The target is a PucR C-terminal helix-turn-helix domain-containing protein from Mycobacteriaceae.

Target sequence: MALEAPEQRDSNVRVFDDSMLGIAAVSAPEVTRKLSEITLGPFNALPSDERLILSETFAVWLDHNGSISEAAAALFCHPNTVRNRLRRIEEHTGRSLTAPRELAELCLAFEIAKRTAS

Starting antibody Fv, with heavy (HC) and light (LC) chains each numbered sequentially: VH: EVQLVESGAEVKKPGSSVKVSCKASGGTFSKYIITWVRQAPGQGLEWVGGFSLVRRTANYAQKFQGRVTITADESTSTAYMELTSLTSEDTAVYYCARFIWTEDESYAPWGQGTLVTVSS VL: DIQLTQSPSSLSASVGDRVTITCQASQDIEGAINWYQQKPGKAPNLLIYDASSLQTGVPSRFRGSGSGTDFTFTISSLQPEDIATYYCQQLYSRHWTFGQGTRLEIK

Predicted complex (target, then binder):
């Protein structure tokens, strides 16, 4: 197993959120790619502009601990626009952001997709 | 309640720069966007750009890209907008506004406006 | 950038009249629109956010509706203090834009 997650060694403090999810995303490429395809299949059928805006909204929302208002301020849009985009992710993936196991699947799937799309 | 006070009116020559300030009072520790909107005499409102204190990044209208810089100093509760390479078409009142979102409502306090006149 | 077109550009109405202003977006912006009132010599004032949500302290005669590309702002019974220019504004994209404005006068 190769630990290919980006490790920041410019300080003695690790970035736990990034390193753990990143390690999972690259640890078993064949399995993780398949899981991403299953989870994001219908989502990947969306027009590319919509996929990009929904993916960015999800990533920013996660980066701000699920805060709608902080994500909205980060994205320069109304909070309800963030809510609507997140609802569209639920709609096109069949997964609920309020179901912890389903959210974990989405987090992994989007992380895999981000790293394979370069 | 947040109140925004902008710096005073300015008269500038073409080709120069202007830096307008916007100071908040009333204790603004909420996550927000500070934005600048201008209005030329007799004209409508035009978005110049904004700065997100959450992400600490700026967005600018395409028309102003490369000529405008918006910054914020949280220690003094003051935001700045600098516009360079001025022409007479930049003559306008420049408003600052803050967009504050809570779980229940949206607030958008505005400054009183700064008149910038560009004439030779 | 997303263009917003207001109609009409100006209008005159009598006290008590119902006033309607429309805003059309060049693409689907869902409900990400604000409405502002600007009185002469003053900064704009937010009246309605998210297409239909009334800002605290705004009289109930003001109403917003619509979604997608077509939005409507209504004053149910015009009052003398409603003389102003009204603007719609989208916050759907990170590059915000305003409508050209509608100047409202009282006959």
């Amino acid at each position: 197993m190769a630990l290919e997650a980006p490790e920041q060694r410019d300080s003695n403090v690790r970035v736990f959120d990034d390193s753990m999810l990143g390690i999972a995303a690259v640890s078993a490429p064949e399995v993780t790619r398949k899981l991403s395809e299953i989870t994001l299949g219908p989502f990947n059928a969306l027009p590319s502009d919509e996929r990009l805006i929904l993916s960015e909204t999800f990533a920013v929302w996660l980066d701000h601990n699920g805060s709608i208002s902080e994500a909205a301020a980060a994205l320069f849009c109304h909070p309800n626009t963030v809510r609507n985009r997140l609802r569209r992710i639920e709609e096109h993936t069949g997964r609920s952001l309020t179901a912890p196991r389903e959210l974990a699947e989405l987090c992994l799937a989007f992380e895999i997709a981000k790293r394979t799309a370069s | 309640e947040v109140q925004l006070v902008e710096s005073g009116a300015e008269v500038k020559k073409p080709g120069s720069s202007v830096k307008v300030s916007c100071k908040a009072s009333g204790g603004t520790f909420s996550k927000y966007i500070i934005t600048w909107v201008r209005q030329a005499p007799g004209q409508g409102l035009e978005w110049v750009g904004g700065f997100s204190l959450v992400r600490r990044t700026a967005n600018y209208a395409q028309k102003f890209q490369g000529r405008v810089t918006i910054t914020a100093d949280e220690s003094t509760s003051t935001a700045y907008m600098e516009l360079t390479s001025l022409t007479s078409e930049d003559t306008a009142v420049y408003y600052c506004a803050r967009f504050i979102w809570t779980e229940d409502e949206s607030y958008a306090p505005w400054g009183q406006g700064t008149l910038v006149t560009v004439s030779s | 950038d997303i263009q917003l077109t207001q109609s009409p550009s100006s209008l005159s109405a009598s006290v008590g009249d119902r006033v309607t202003i429309t805003c059309q977006a060049s693409q689907d912006i869902e409900g990400a629109i604000n409405w502002y009132q600007q009185k002469p010599g003053k900064a704009p004032n937010l009246l309605i956010y998210d297409a239909s949500s009334l800002q605290t302290g705004v009289p109930s005669r003001f109403r917003g509706s619509g979604s997608g590309t077509d939005f409507t702002f209504t004053i149910s019974s015009l009052q003398p203090e409603d003389i102003a220019t009204y603007y719609c504004q989208q916050l759907y994209s990170r590059h915000w834009t305003f409508g050209q404005g509608t100047r409202l006068e009282i006959k």

All structures and effects on binding described here were predicted by computation rather than measured.

## Step 1: HC 101 and LC 91

With leucine in place of HC Trp101 and tyrosine in place of LC Leu91, the design underperformed in silico. The CDR-H3 tryptophan had covered target Ala72, Ala73 and Cys77 through Pro79, whereas leucine reached only Cys77. New contacts from LC Tyr91 to target Cys77 and HC Tyr32 to target Ala73 apparently could not replace that broad surface.

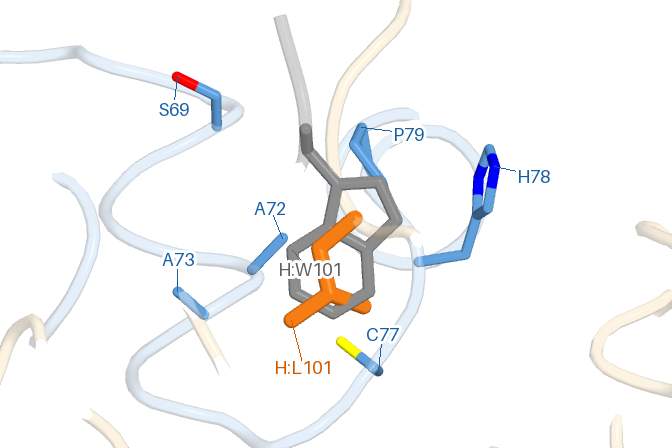
Leucine (orange, new) in place of HC Trp101 (gray, old), near target Ala73 and Cys77 through Pro79 (blue). The close-ups each come from a single predicted structure, whose polar contacts are dashed; a bond that most other predictions lack is treated as absent in the text.

## Step 2: HC 50 and 103

Glutamate in place of HC Gly50, with methionine in place of HC Glu103, was strongly disfavored by the calculation. The glycine, in CDR-H2, had grazed target Phe76, and the original glutamate had brushed target Ser69 and Arg83. The variant could not be placed reliably, so a poor fit of charge beside Phe76 is only a guess.

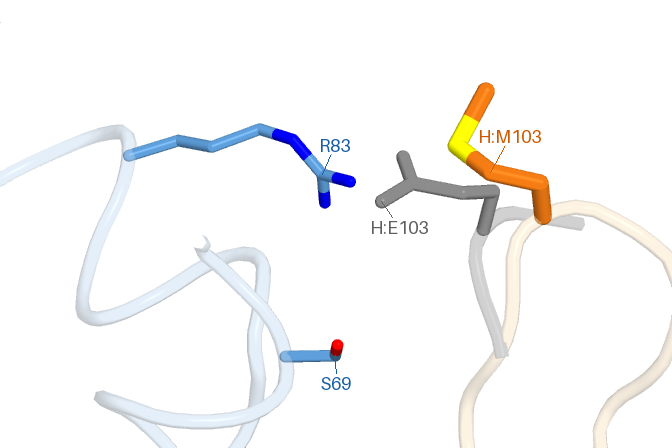
Methionine in place of HC Glu103, overlaid on the earlier pose beside target Ser69 and Arg83.

## Step 3: HC 55 and 101

Serine in place of HC Arg55 and proline in place of HC Trp101 together outperformed the starting design in silico, becoming the running best. Serine stayed against target Ala74 but gave up the salt bridge to Glu56. Proline kept target Ala72, Ala73 and Pro79 while releasing Cys77 and His78. These losses do not explain the gain.

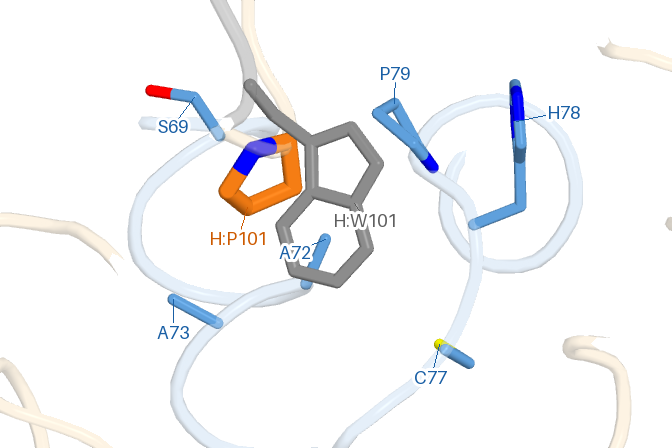
Proline in place of HC Trp101, near target Ala72, Ala73 and Pro79.

## Step 4: HC 101 and LC 50

For arginine in place of HC Pro101 and glutamine in place of LC Asp50, the predicted effect was negative. Arginine left the target's nonpolar Ala72, Ala73 and Pro79 patch and only skimmed Ser69, a plausible cost. In CDR-L2, the hydrogen bond moved from target Asn80 to His78.

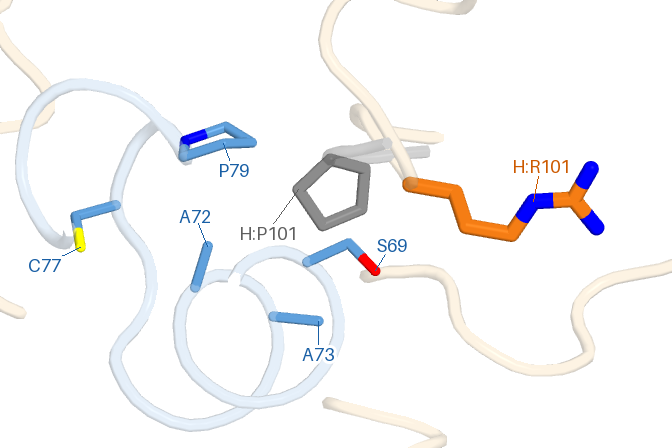
Arginine in place of HC Pro101, with target Ser69, Ala72, Ala73 and Pro79.

## Step 5: HC 50 and 54

Proline in place of HC Gly50 and threonine in place of HC Val54 gave what was expected to be a weaker binder. Proline met target Phe76, but the more polar threonine largely lost valine's hold on target Glu70 and Ala73. Salt bridges from HC Lys31 to target Glu70 and LC Glu30 to target Arg88 also vanished, suggesting a wider disturbance.

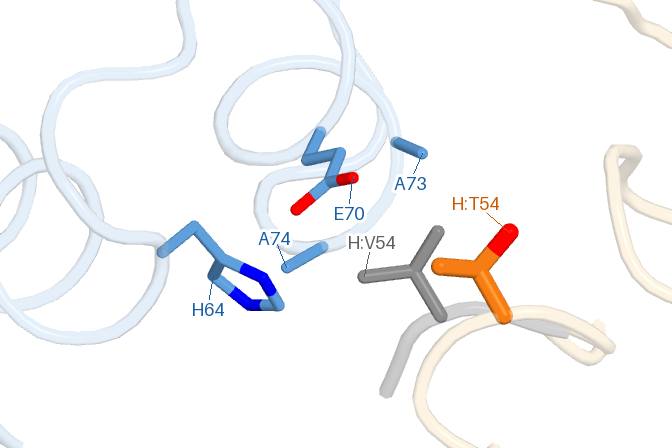
Threonine in place of HC Val54, near target Glu70 and Ala73.

## Step 6: LC 91 and 93

Aspartate in place of LC Leu91, with arginine in place of LC Ser93, was predicted to be beneficial, and both CDR-L3 swaps entered the running best. Serine had only grazed target Phe76, whereas arginine lay along Ile53 and formed a salt bridge with Glu56. Its long stem and charged tip suit that pair, and perhaps outweighed the backbone hydrogen bond to target His78 lost at LC 91.

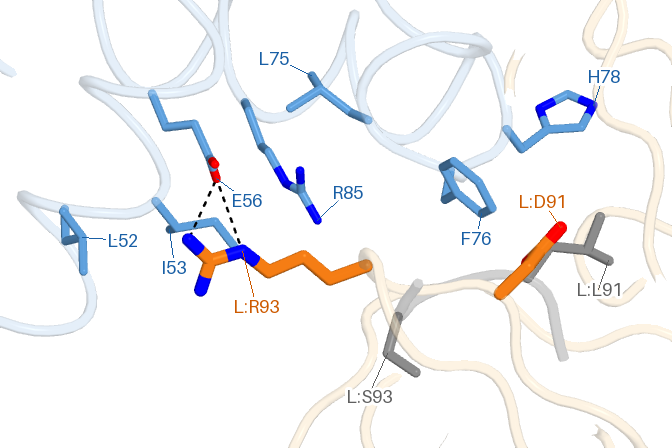
Arginine in place of LC Ser93 and aspartate in place of LC Leu91, with target Ile53, Glu56 and His78.

## Step 7: HC 54 and LC 91

The combination of serine in place of HC Val54 and leucine in place of LC Asp91 underperformed the running best in silico. Serine stayed against target Ala73 and traded packing with Glu70 for a hydrogen bond to its backbone. Leucine restored the backbone bond to target His78, while LC Tyr92 lost target Ile53. Nonpolar contact may have mattered more than the added bonds.

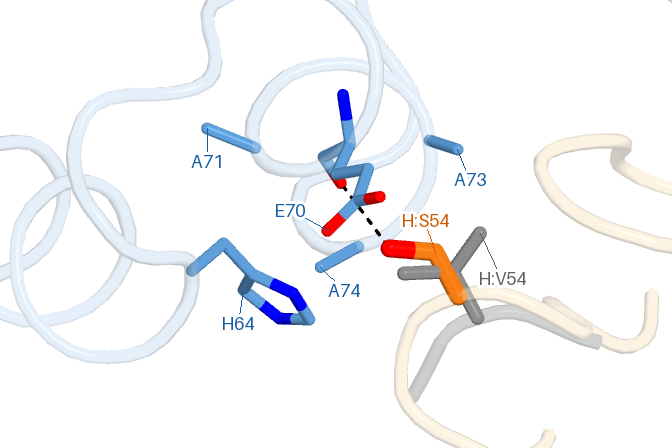
Serine in place of HC Val54, near target Glu70 and Ala73.

## Step 8: HC 107 and LC 49

Asparagine in place of both HC Tyr107 and LC Tyr49 was predicted to be neutral and was not kept. HC 107 made no lasting target contact either way. At framework position LC 49, a glancing contact with target His78 became a hydrogen bond, to no evident advantage.

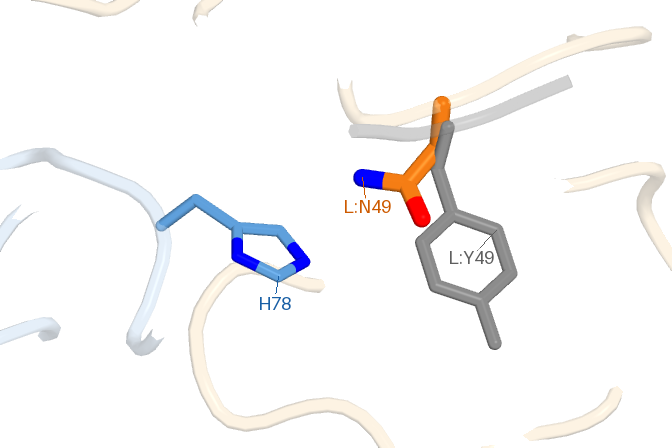
Asparagine in place of LC Tyr49, beside target His78.

## Step 9: HC 50 and LC 93

Lysine in place of HC Gly50 and tyrosine in place of LC Arg93 had a strongly negative predicted effect. Tyrosine retained target Ile53 but could not form the salt bridge to Glu56. Lysine pressed against target Phe76, and HC Val54 lost target Glu70. Either the missing charge or crowding near Phe76 could have been responsible.

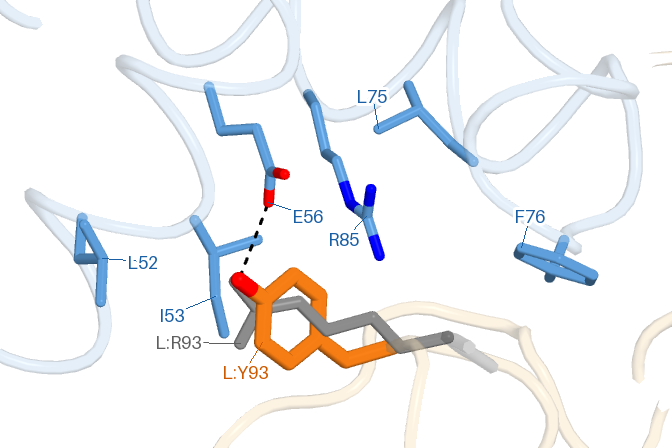
Tyrosine in place of LC Arg93, near target Ile53 and Glu56.

## Step 10: HC 101 and LC 30

With asparagine in place of HC Pro101 and histidine in place of LC Glu30, the calculation showed no real preference, and the running best stood. Asparagine released target Ala72 but kept Ala73 and Pro79. In CDR-L1, histidine replaced the salt bridge to target Arg88 with a hydrogen bond and packing, so that charge pair seemed replaceable.

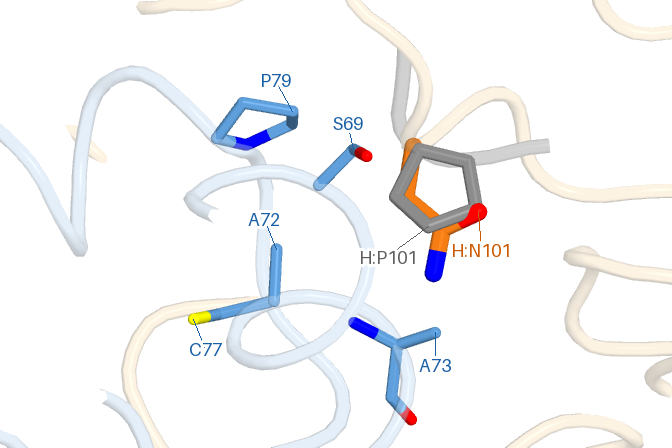
Asparagine in place of HC Pro101, near target Ala73 and Pro79.

## Step 11: HC 33 and 55, LC 49

Alanine in place of HC Ile33, tryptophan in place of HC Ser55 and proline in place of LC Tyr49 produced what was expected to be a much weaker binder. Tryptophan reached beyond target Ala74 to Asp63 and His64, and proline still only brushed His78. The short alanine in CDR-H1 lost target Ala73, and LC Trp96 lost target Phe76. Despite new contacts nearby, including HC Phe99 with Phe76, the hydrophobic center may have been disrupted.

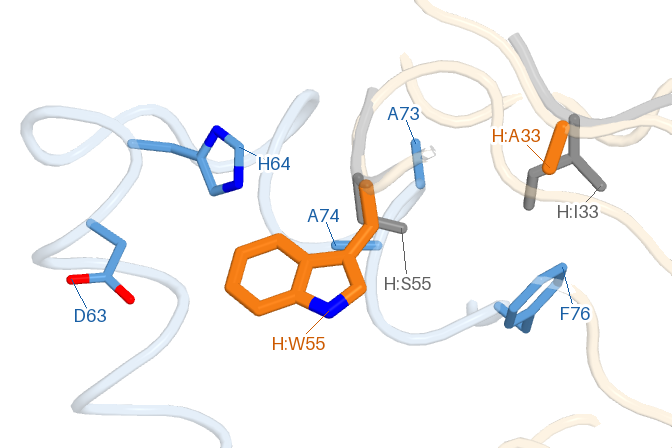
Tryptophan in place of HC Ser55 and alanine in place of HC Ile33, with target Asp63, His64, Ala73 and Phe76.

## Step 12: HC 50, 57 and 59

Three CDR-H2 swaps, asparagine in place of HC Gly50, aspartate in place of HC Thr57 and leucine in place of HC Asn59, were together predicted to be neutral and were set aside. Asparagine made fuller contact with target Phe76 than glycine had, leucine preserved the packing against that ring, and HC 57 remained peripheral. Glycine was thus apparently not essential.

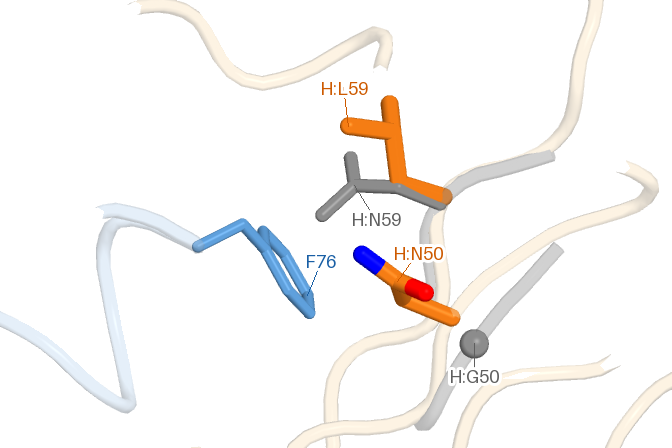
Leucine in place of HC Asn59 and asparagine in place of HC Gly50, around target Phe76.

## Step 13: HC 55 and 102

Alanine in place of HC Ser55, with arginine in place of HC Thr102, performed about like the running best in silico and was not adopted. Alanine met target Ala74 as serine had, suggesting the hydroxyl was dispensable. Arginine, like threonine, only skirted target His78 and Pro79.

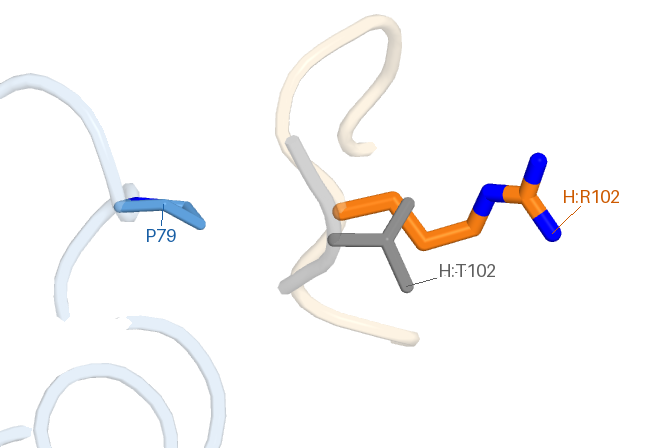
Arginine in place of HC Thr102, near target Pro79.

## Step 14: HC 101 and 103, LC 31

Tryptophan in place of HC Pro101, threonine in place of HC Glu103 and asparagine in place of LC Gly31 were favored by the calculation, and all joined the running best. Tryptophan traded target Ala72 and Ala73 for Cys77 and His78 while keeping Pro79, a surface suited to a flat ring. Threonine gave up a salt bridge that glutamate had by then formed with target Arg83. Asparagine grazed target Asn84, and HC Lys31 gained packing with target Glu70. No single swap could be credited.

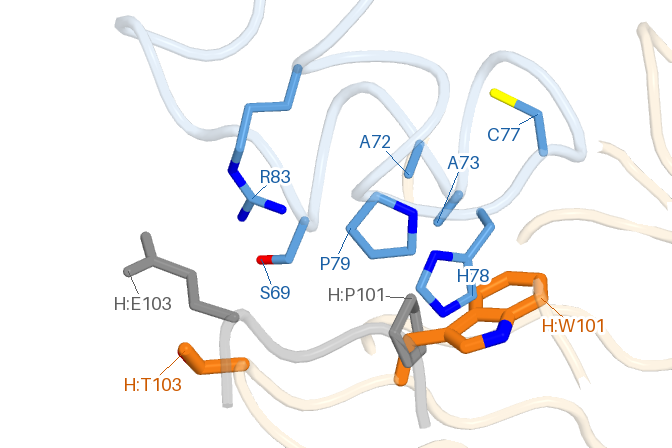
Tryptophan in place of HC Pro101 and threonine in place of HC Glu103, with target Cys77 through Pro79 and Arg83.

## Step 15: HC 55 and 56, LC 92

With tryptophan in place of HC Ser55, tyrosine in place of HC Arg56 and glutamate in place of LC Tyr92, the design underperformed badly in silico. The serine had touched target Ala74, the arginine had no steady partner, and LC Tyr92 had engaged target Ile53 and, through its backbone, Arg85. No trustworthy complex emerged, leaving bulk at HC 55 and the lost LC ring as suspects only.

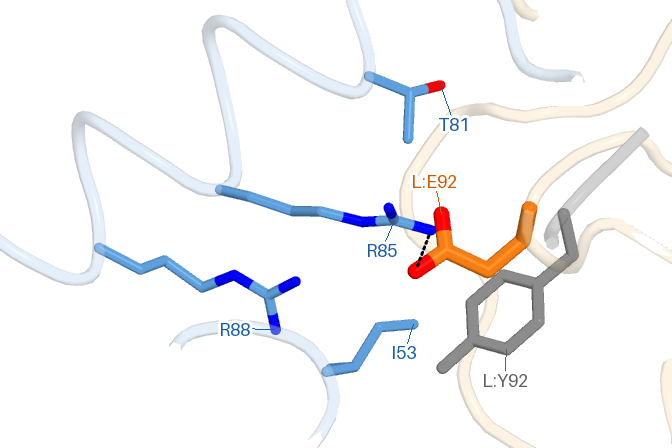
Glutamate in place of LC Tyr92, with target Ile53 and Arg85.

## Step 16: HC 50 and 54, LC 93

Tryptophan in place of HC Gly50, glutamine in place of HC Val54 and tyrosine in place of LC Arg93 were predicted to be highly deleterious. The swaps added bulk where glycine had bordered target Phe76, removed the valine against Glu70 and Ala73, and took away a charged partner of Glu56. The binding geometry was too uncertain to apportion blame.

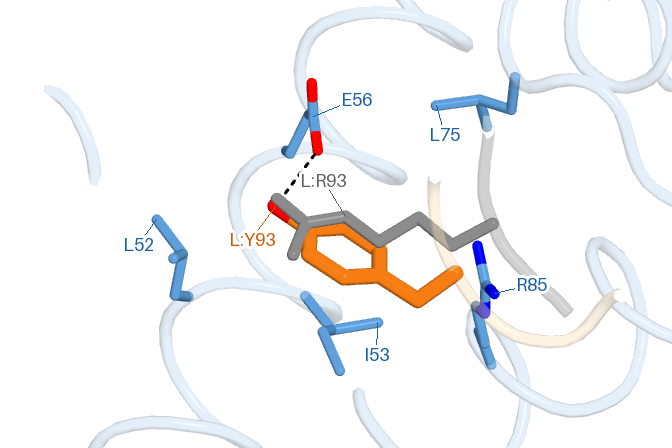
Tyrosine in place of LC Arg93, shown with target Ile53 and Glu56.

## What the predictions favor

The best design came from step 14 and was expected to be a much stronger binder than the start, with a confidently modelled interface. It carried the new HC Ser55, HC Thr103, LC Asn31, LC Asp91 and LC Arg93.

Final sequence: VH: EVQLVESGAEVKKPGSSVKVSCKASGGTFSKYIITWVRQAPGQGLEWVGGFSLVSRTANYAQKFQGRVTITADESTSTAYMELTSLTSEDTAVYYCARFIWTTDESYAPWGQGTLVTVSS VL: DIQLTQSPSSLSASVGDRVTITCQASQDIENAINWYQQKPGKAPNLLIYDASSLQTGVPSRFRGSGSGTDFTFTISSLQPEDIATYYCQQDYRRHWTFGQGTRLEIK

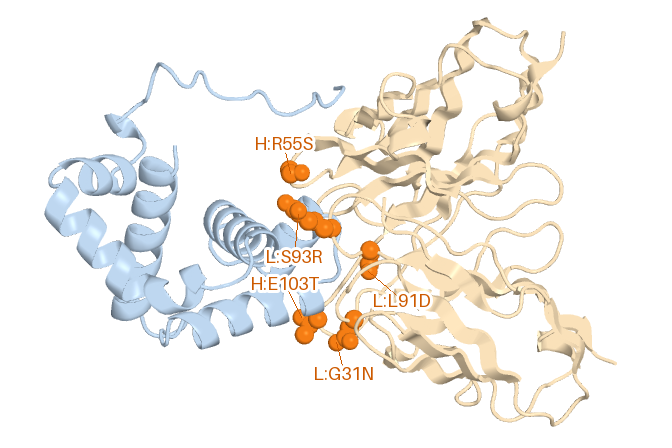
The final complex, with the target pale blue, the binder pale orange and side chains that differ from the start as orange spheres.

Since swaps always came in groups, individual preferences are inferred. The predictions favor enclosing target Phe76 with HC Ile33, Trp47, Ser52 and Asn59 and LC Trp96, and covering target Cys77 through Pro79 with HC Trp101, although proline and asparagine were tolerated there. Along target Glu70 to Ala74, they favor nonpolar valine at HC 54 and a small residue at HC 55. Target Ile53 and Glu56 suit an aromatic ring followed by positive charge, as in LC Tyr92, Arg93 and Arg94. Polar partners complete the interface, with LC Asp50 meeting target Asn80 and LC Glu30 meeting target Arg85 and Arg88.

The calculation disfavored designs with charged, bulky or proline residues at HC 50, polar residues at HC 54, tryptophan at HC 55, leucine or arginine at HC 101, or tyrosine at LC 93.